A binder for the PTS lactose/cellobiose transporter subunit IIA faces a mixed chemical problem. The target's helices present greasy leucines, valines and phenylalanines right beside charged and polar side chains. Burying the greasy groups is generally favorable, but polar groups that lose their water need new partners.

Target sequence: MDEDEISAVAMKVILNAGDARNCLDEATAKLEAFDFDGVEKALEEADQKILLAHNAQTGMIQRQAAGEKFEYSLLLVHAQDTLMTIDAELHLFKRLVPVFKALKAQN

The starting point was an 83-residue minibinder: SEFSEIEEEMIKAVKSGDKEGLTKLFKKYHKIFREFMKKAIEEVEKNKGNITPKSLIDLIKFFQKMNKDPSLFFLNAIFKASQ

Computed backbone of the complex, before any changes:
Amino acid sequence: MDEDEISAVAMKVILNAGDARNCLDEATAKLEAFDFDGVEKALEEADQKILLAHNAQTGMIQRQAAGEKFEYSLLLVHAQDTLMTIDAELHLFKRLVPVFKALKAQN
Amino acid sequence: SEFSEIEEEMIKAVKSGDKEGLTKLFKKYHKIFREFMKKAIEEVEKNKGNITPKSLIDLIKFFQKMNKDPSLFFLNAIFKASQ
């Protein structure tokens, strides 16, 4: 896979990861407003964008496993690690929602 | 800080054309940040009685800023290396 093909995959990963980040920013605003239905909807949308980002690179990973040679791409490295970090943020956000609800109920 | 040291090493790696080293540093940065988030969440779960709804929102916003900052931090290291 040459640099142009890898960059196209990396851009798809970055764009979908960016959409997921926007969904997580919205989820925070909804949580701050005590709109828990809005939080769940925003987290579901973030899940969908993260899945699209993972799927964008799956075909490339399968080609690497089949022995296809790939050029070095710093953009792809950045895209993959950014996606992993946003995915981690989503999972941790989901763990915080019940904590936030419990703290709100105490006040 | 640990992040400042990684930034300095990234700048050196860019200037020397050390692509493998830069890849390892980028992965190291993201790993440290993910572990930081995980530990902070575990502490929140253990210490609920000492945490307010506002402080939890502030923590979430801090993570979101730090998640955006790895991208900016990385691009800034490339920019500085190009000067």

All structures and shifts in binding described here were computed from predicted interfaces, and none was measured. The binder lay against the target with its second and third helices and the loop between them. Each design was made from the incumbent, the best design so far, and every change was on the binder.

The first design combined E20K, H30N, I51V and L75A, which likely made a tighter binder than the start. On helix 2, H30 had rested against target D81 and hydrogen-bonded to T85, whereas N30 touched both and directed its hydrogen bond to D81. On helix 3, A75 met target H78, where leucine had found no steady partner. K20 grazed target L74, and V51 kept the loop's contact with target L103. No change could be credited alone, and all four were carried forward.

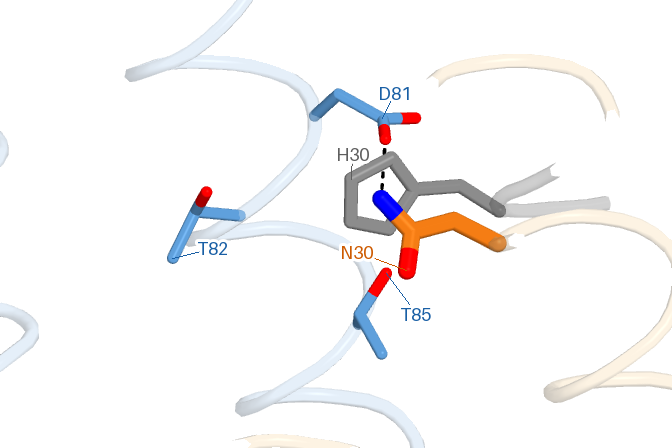
H30N beside target D81, T82 and T85, with the old side chain gray, the new one orange and target residues blue. These views use one predicted model apiece and draw its polar contacts as dashes; the discussion ignores those that don't recur across predictions.

With F33L and E45F, the predicted strength of binding shrank sharply. In the incumbent's helix 2, F33 lay against target T85 and E45 formed a salt bridge with target R95. The variant could not be placed reliably, so its contacts are unknown. Phenylalanine cannot replace a charge pair, though the smaller side chain at 33 may also have mattered.

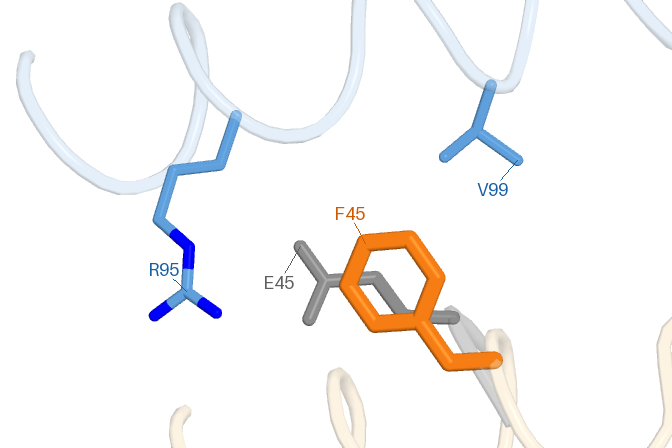
E45F with target R95 and V99.

For K27L, I41R, K48R and A75V, the modelled interface bound far worse, and no trustworthy arrangement emerged. Binder K27, K48 and A75 had touched target V77, V99 and H78, respectively. I41 had nestled among target L92, R95 and L96, so an arginine there would plausibly bring a positive charge up against leucines and another arginine.

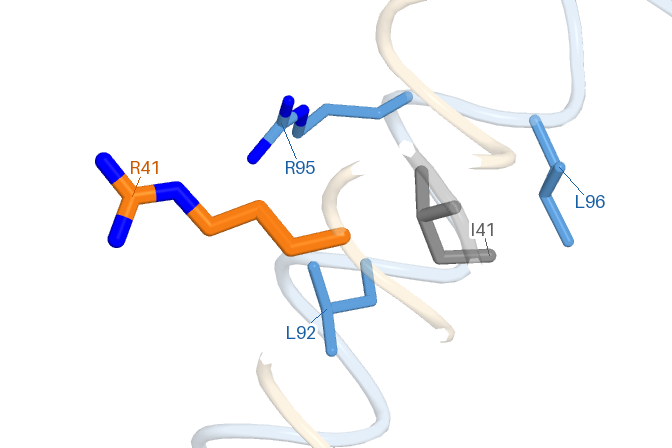
I41R in an overlay with target L92, R95 and L96.

R34K and I78V likely made the binder looser than the incumbent. R34 had paired with target D81, hydrogen-bonded to T85 and lain along M84 and A88, but lysine kept only A88. On helix 3, V78 held target L74 and lost H78. Arginine's broad, flat tip can engage several partners at once, which lysine apparently could not match here.

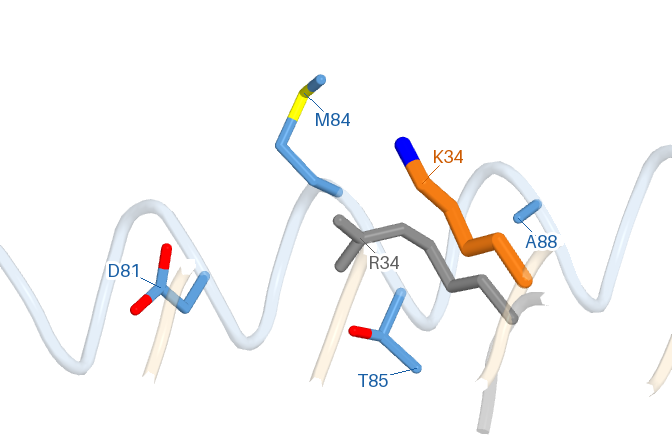
R34K with target D81, M84, T85 and A88.

Computed binding strength fell steeply with I60V, Q64A, K68S and A75R, all on helix 3. I60 had fitted against target T28, F93 and L96, Q64 had hydrogen-bonded to target T28, E89 and the L24 backbone, and K68 had formed a salt bridge with target D25. Shortening all three probably stripped away much of this helix's grip, although there was no dependable structure to confirm it.

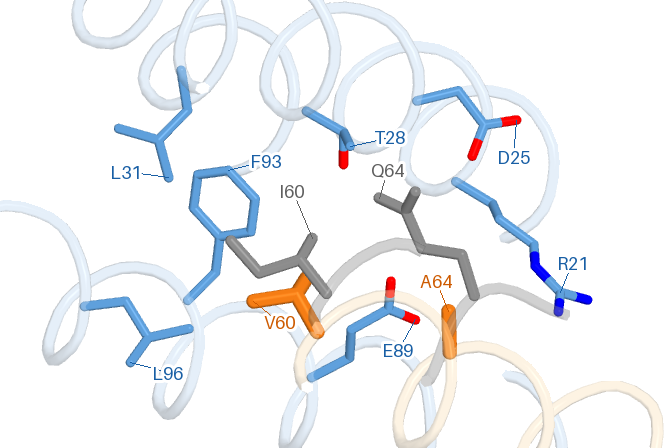
I60V and Q64A with target R21, D25, T28, E89, F93 and L96.

The design carrying K27I, I41L, Q64R and I78M was predicted to bind far worse, and its position on the target was uncertain. The changes at 41 and 78 preserved hydrophobic character while altering shape. Q64R put a longer, charged group in place of an amide that both donates and accepts hydrogen bonds, making it a reasonable but unproven suspect.

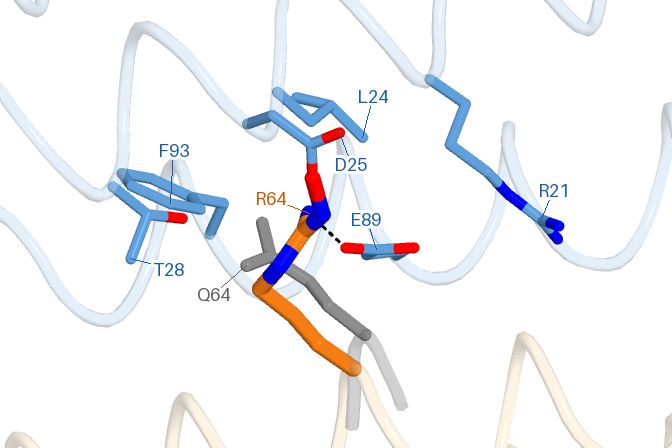
Q64R with target R21, L24, D25, T28, E89 and F93.

V51A and I57A likely produced a much looser binder. V51 had touched target L103, and I57 on helix 3 had covered target L31, E32 and F100. The new contacts could not be established, but alanines may simply have been too short to cover this largely greasy end of the site.

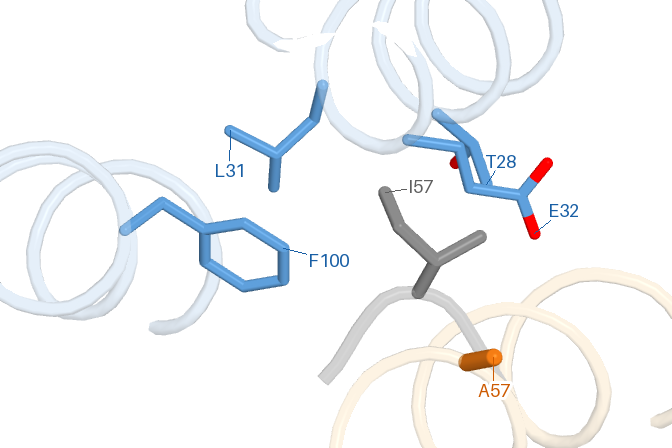
I57A with target T28, L31, E32 and F100.

With R34K, M37I, I57L and S71N, the expected strength of binding shrank. K34 again gave up arginine's polar links to target D81 and T85, while I37 lost target E89 and L57 lost target F100. N71 gained a hydrogen bond to target T82, which evidently did not compensate.

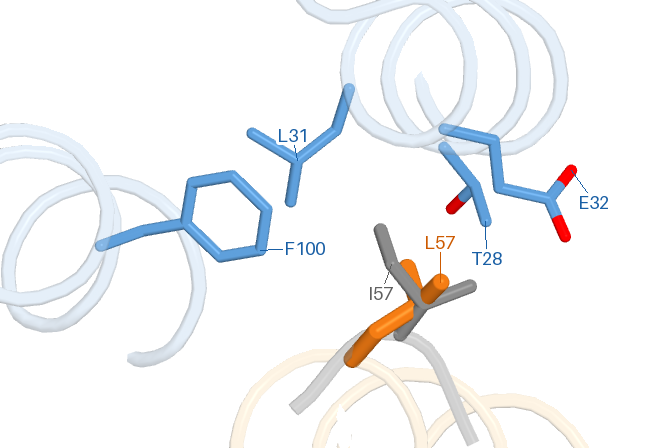
I57L with target T28, L31, E32 and F100.

For M37I and K38E, both on helix 2, the modelled interface bound better. I37 kept methionine's contacts with target A88 and L92 but dropped E89. K38 had only brushed target L92, whereas E38 hydrogen-bonded to target H91. A carboxylate is a natural partner for histidine and may explain the gain, though it was not tested alone. This design became the incumbent.

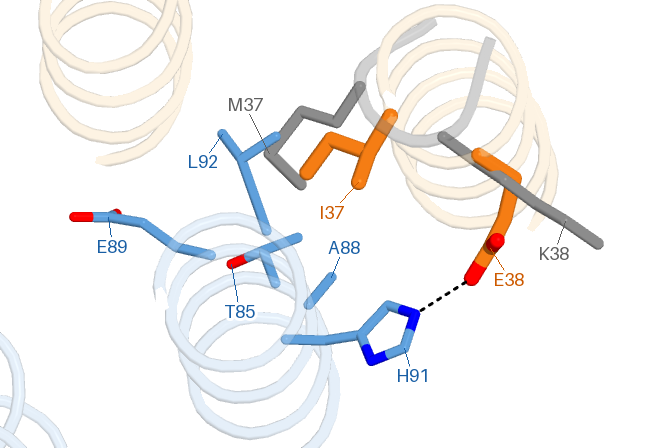
M37I and K38E with target T85, A88, E89, H91 and L92.

Y29R and F63N likely loosened binding a great deal. R29 formed a salt bridge with target D81, which tyrosine had hardly reached. However, N63 on helix 3 merely skimmed target L92, where the phenyl ring had rested, and binder F33 lost target T85 and A88. The new charge pair seemingly could not repay the lost packing.

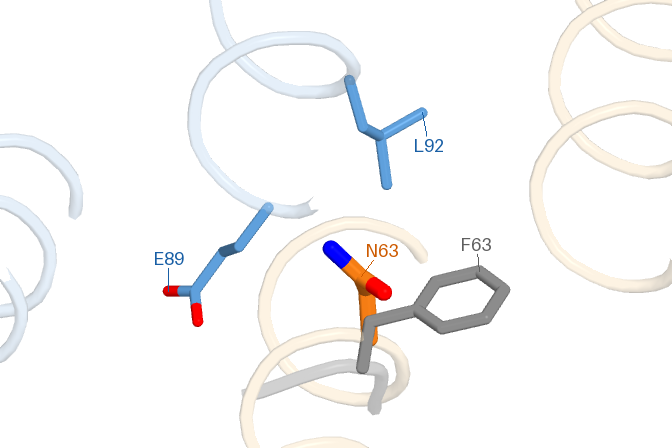
F63N with target E89 and L92.

With T23G alone, predicted binding strength grew substantially. T23 had hydrogen-bonded to target Y72 and leaned on V77, and glycine scarcely reached either. Nearby, though, binder K20 settled against target Y72, while K27 gained contact with target V77 and a backbone hydrogen bond to D81. Removing the side chain may have let helix 2 seat more comfortably. G23 was carried forward.

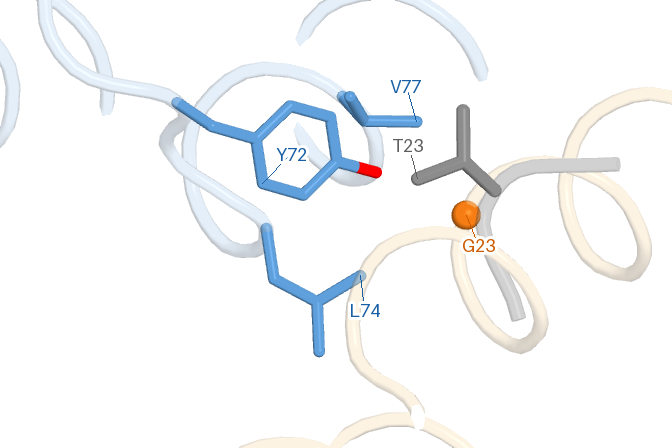
T23G with target Y72, L74 and V77.

For E38K and K68R, the computed interface bound far worse. Restoring lysine at 38 removed the hydrogen bond to target H91. R68 kept the salt bridge with target D25 and added E89, but brought its positive charge close to target R21. The lost bond, the repulsion or both could have been responsible.

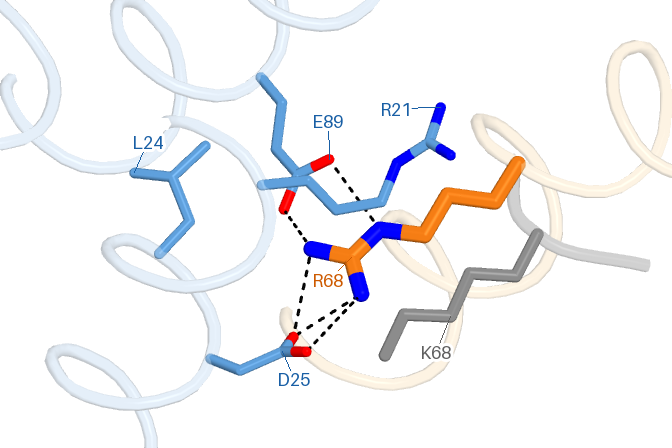
K68R with target R21, L24, D25 and E89.

K61T likely made a far looser binder by itself. From helix 3, lysine had stretched across target T28 to form a salt bridge with E32, while threonine made no lasting contact. This position appeared to need reach, positive charge or both.

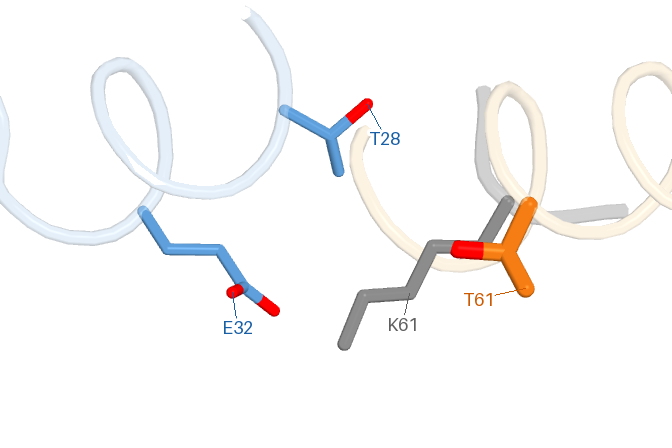
K61T with target T28 and E32.

With F26R, K27T, N30A and E43F, the modelled strength of binding grew. F26 had lain against target L74, V77 and H78, whereas R26 hydrogen-bonded to target H78 and T82 and pressed against D81. T27 kept the backbone bond to target D81 and added a side-chain hydrogen bond. A30 retained only packing against D81, and position 43 stayed off the interface. The hydrogen-bond donors at 26 and 27 plausibly suited this polar patch, and all four changes entered the incumbent.

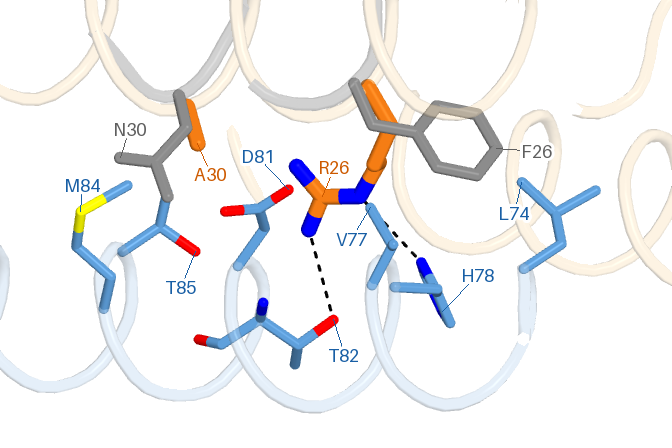
F26R and N30A with target L74, V77, H78, D81, T82, M84 and T85.

The interface with L22Q, G23N, T27N and I78S was predicted to bind far worse. Q22 lost target L74, N27 lost target D81, and S78 traded target L74 and H78 for a hydrogen bond to Y72. The binder shifted, and its R26 came away from target H78. Making both hydrophobic partners of target L74 polar may have unseated this end, as might restoring a side chain at 23.

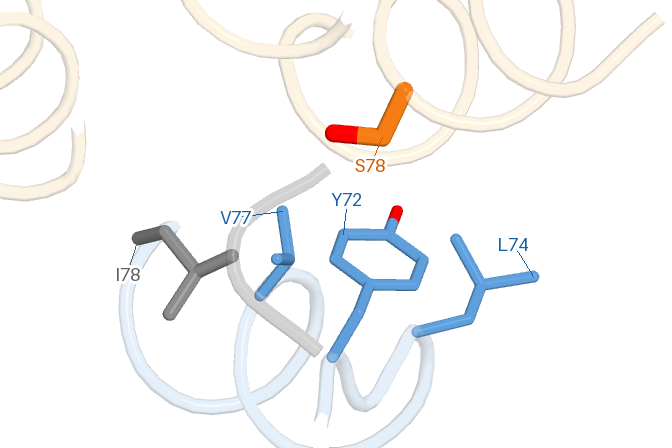
I78S in an overlay with target Y72, L74 and V77.

L59I, on helix 3, likely made the binder much looser. Both side chains only grazed target L96, and binder I37 lost its contact with target E89. These contacts do not explain so large an effect.

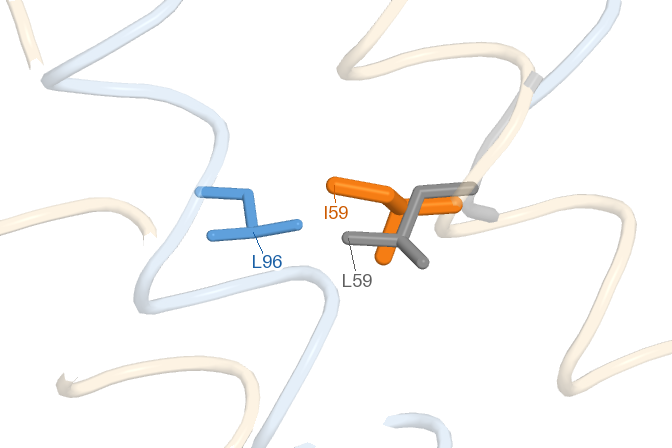
L59I with target L96.

With I78V, predicted binding strength persisted at about the same level, and the incumbent stayed. Valine kept target L74 but lost H78, suggesting that the latter contact was dispensable. It also pointed toward R34K as the costlier half of their earlier pairing, although the surrounding sequence had since changed.

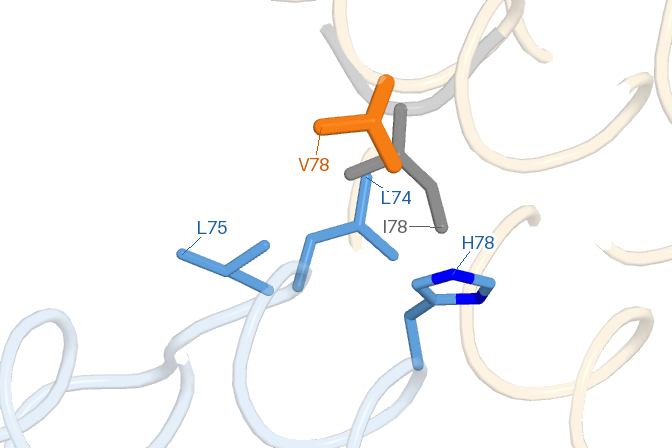
I78V with target L74, L75 and H78.

For A30E, R34T, E45K and I78R, the modelled interface bound far worse, with no reliable placement. Judging from the incumbent, E30 would face target D81 and K45 would face target R95, setting like charges together. T34 might fall short of target M84, and R78 would bring a charge to the target's greasy L74.

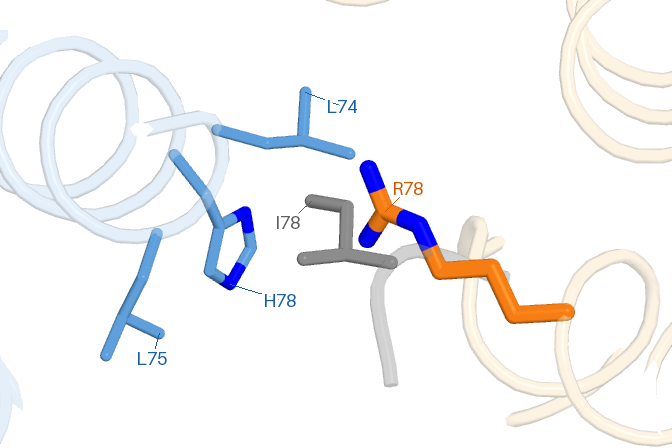
I78R in an overlay with target L74, L75 and H78.

The best design overall was the one that introduced F26R, K27T, N30A and E43F, having inherited E20K, T23G, M37I, K38E, I51V and L75A. It was predicted to bind far better than the start, through a confidently modelled interface.

Final sequence: SEFSEIEEEMIKAVKSGDKKGLGKLRTKYAKIFREFIEKAIEFVEKNKGNVTPKSLIDLIKFFQKMNKDPSLFFANAIFKASQ

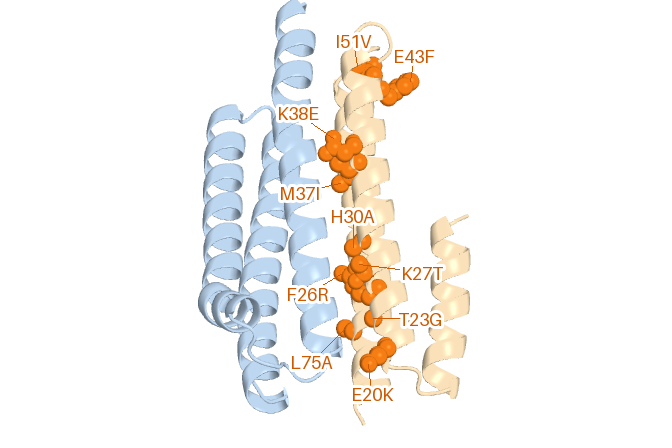
The final complex, with the target pale blue, the binder pale orange and side chains that differ from the start as orange spheres.

Taken together, the predictions favored a binder that covered the target's L92, F93, L96, V99 and F100 with substantial hydrophobic side chains, here I37, I41, L56, I57, I60 and F63. At the other end, they favored greasy residues at binder positions 22 and 78 against target L74, with valine about as good as isoleucine at 78, and glycine over threonine at 23.

Around that packing, they favored matched polar partners. The clearest case was binder K61 reaching target E32. Designs with several changes gave less direct support for binder R26 and T27 at target H78, D81 and T82, E38 at target H91, E45 at target R95, Q64 at target T28 and K68 at target D25, as well as arginine over lysine at 34. The predictions argued against placing like charges together, shrinking the central hydrophobic side chains or making them polar, and assuming that a swap as mild as L59I would be harmless.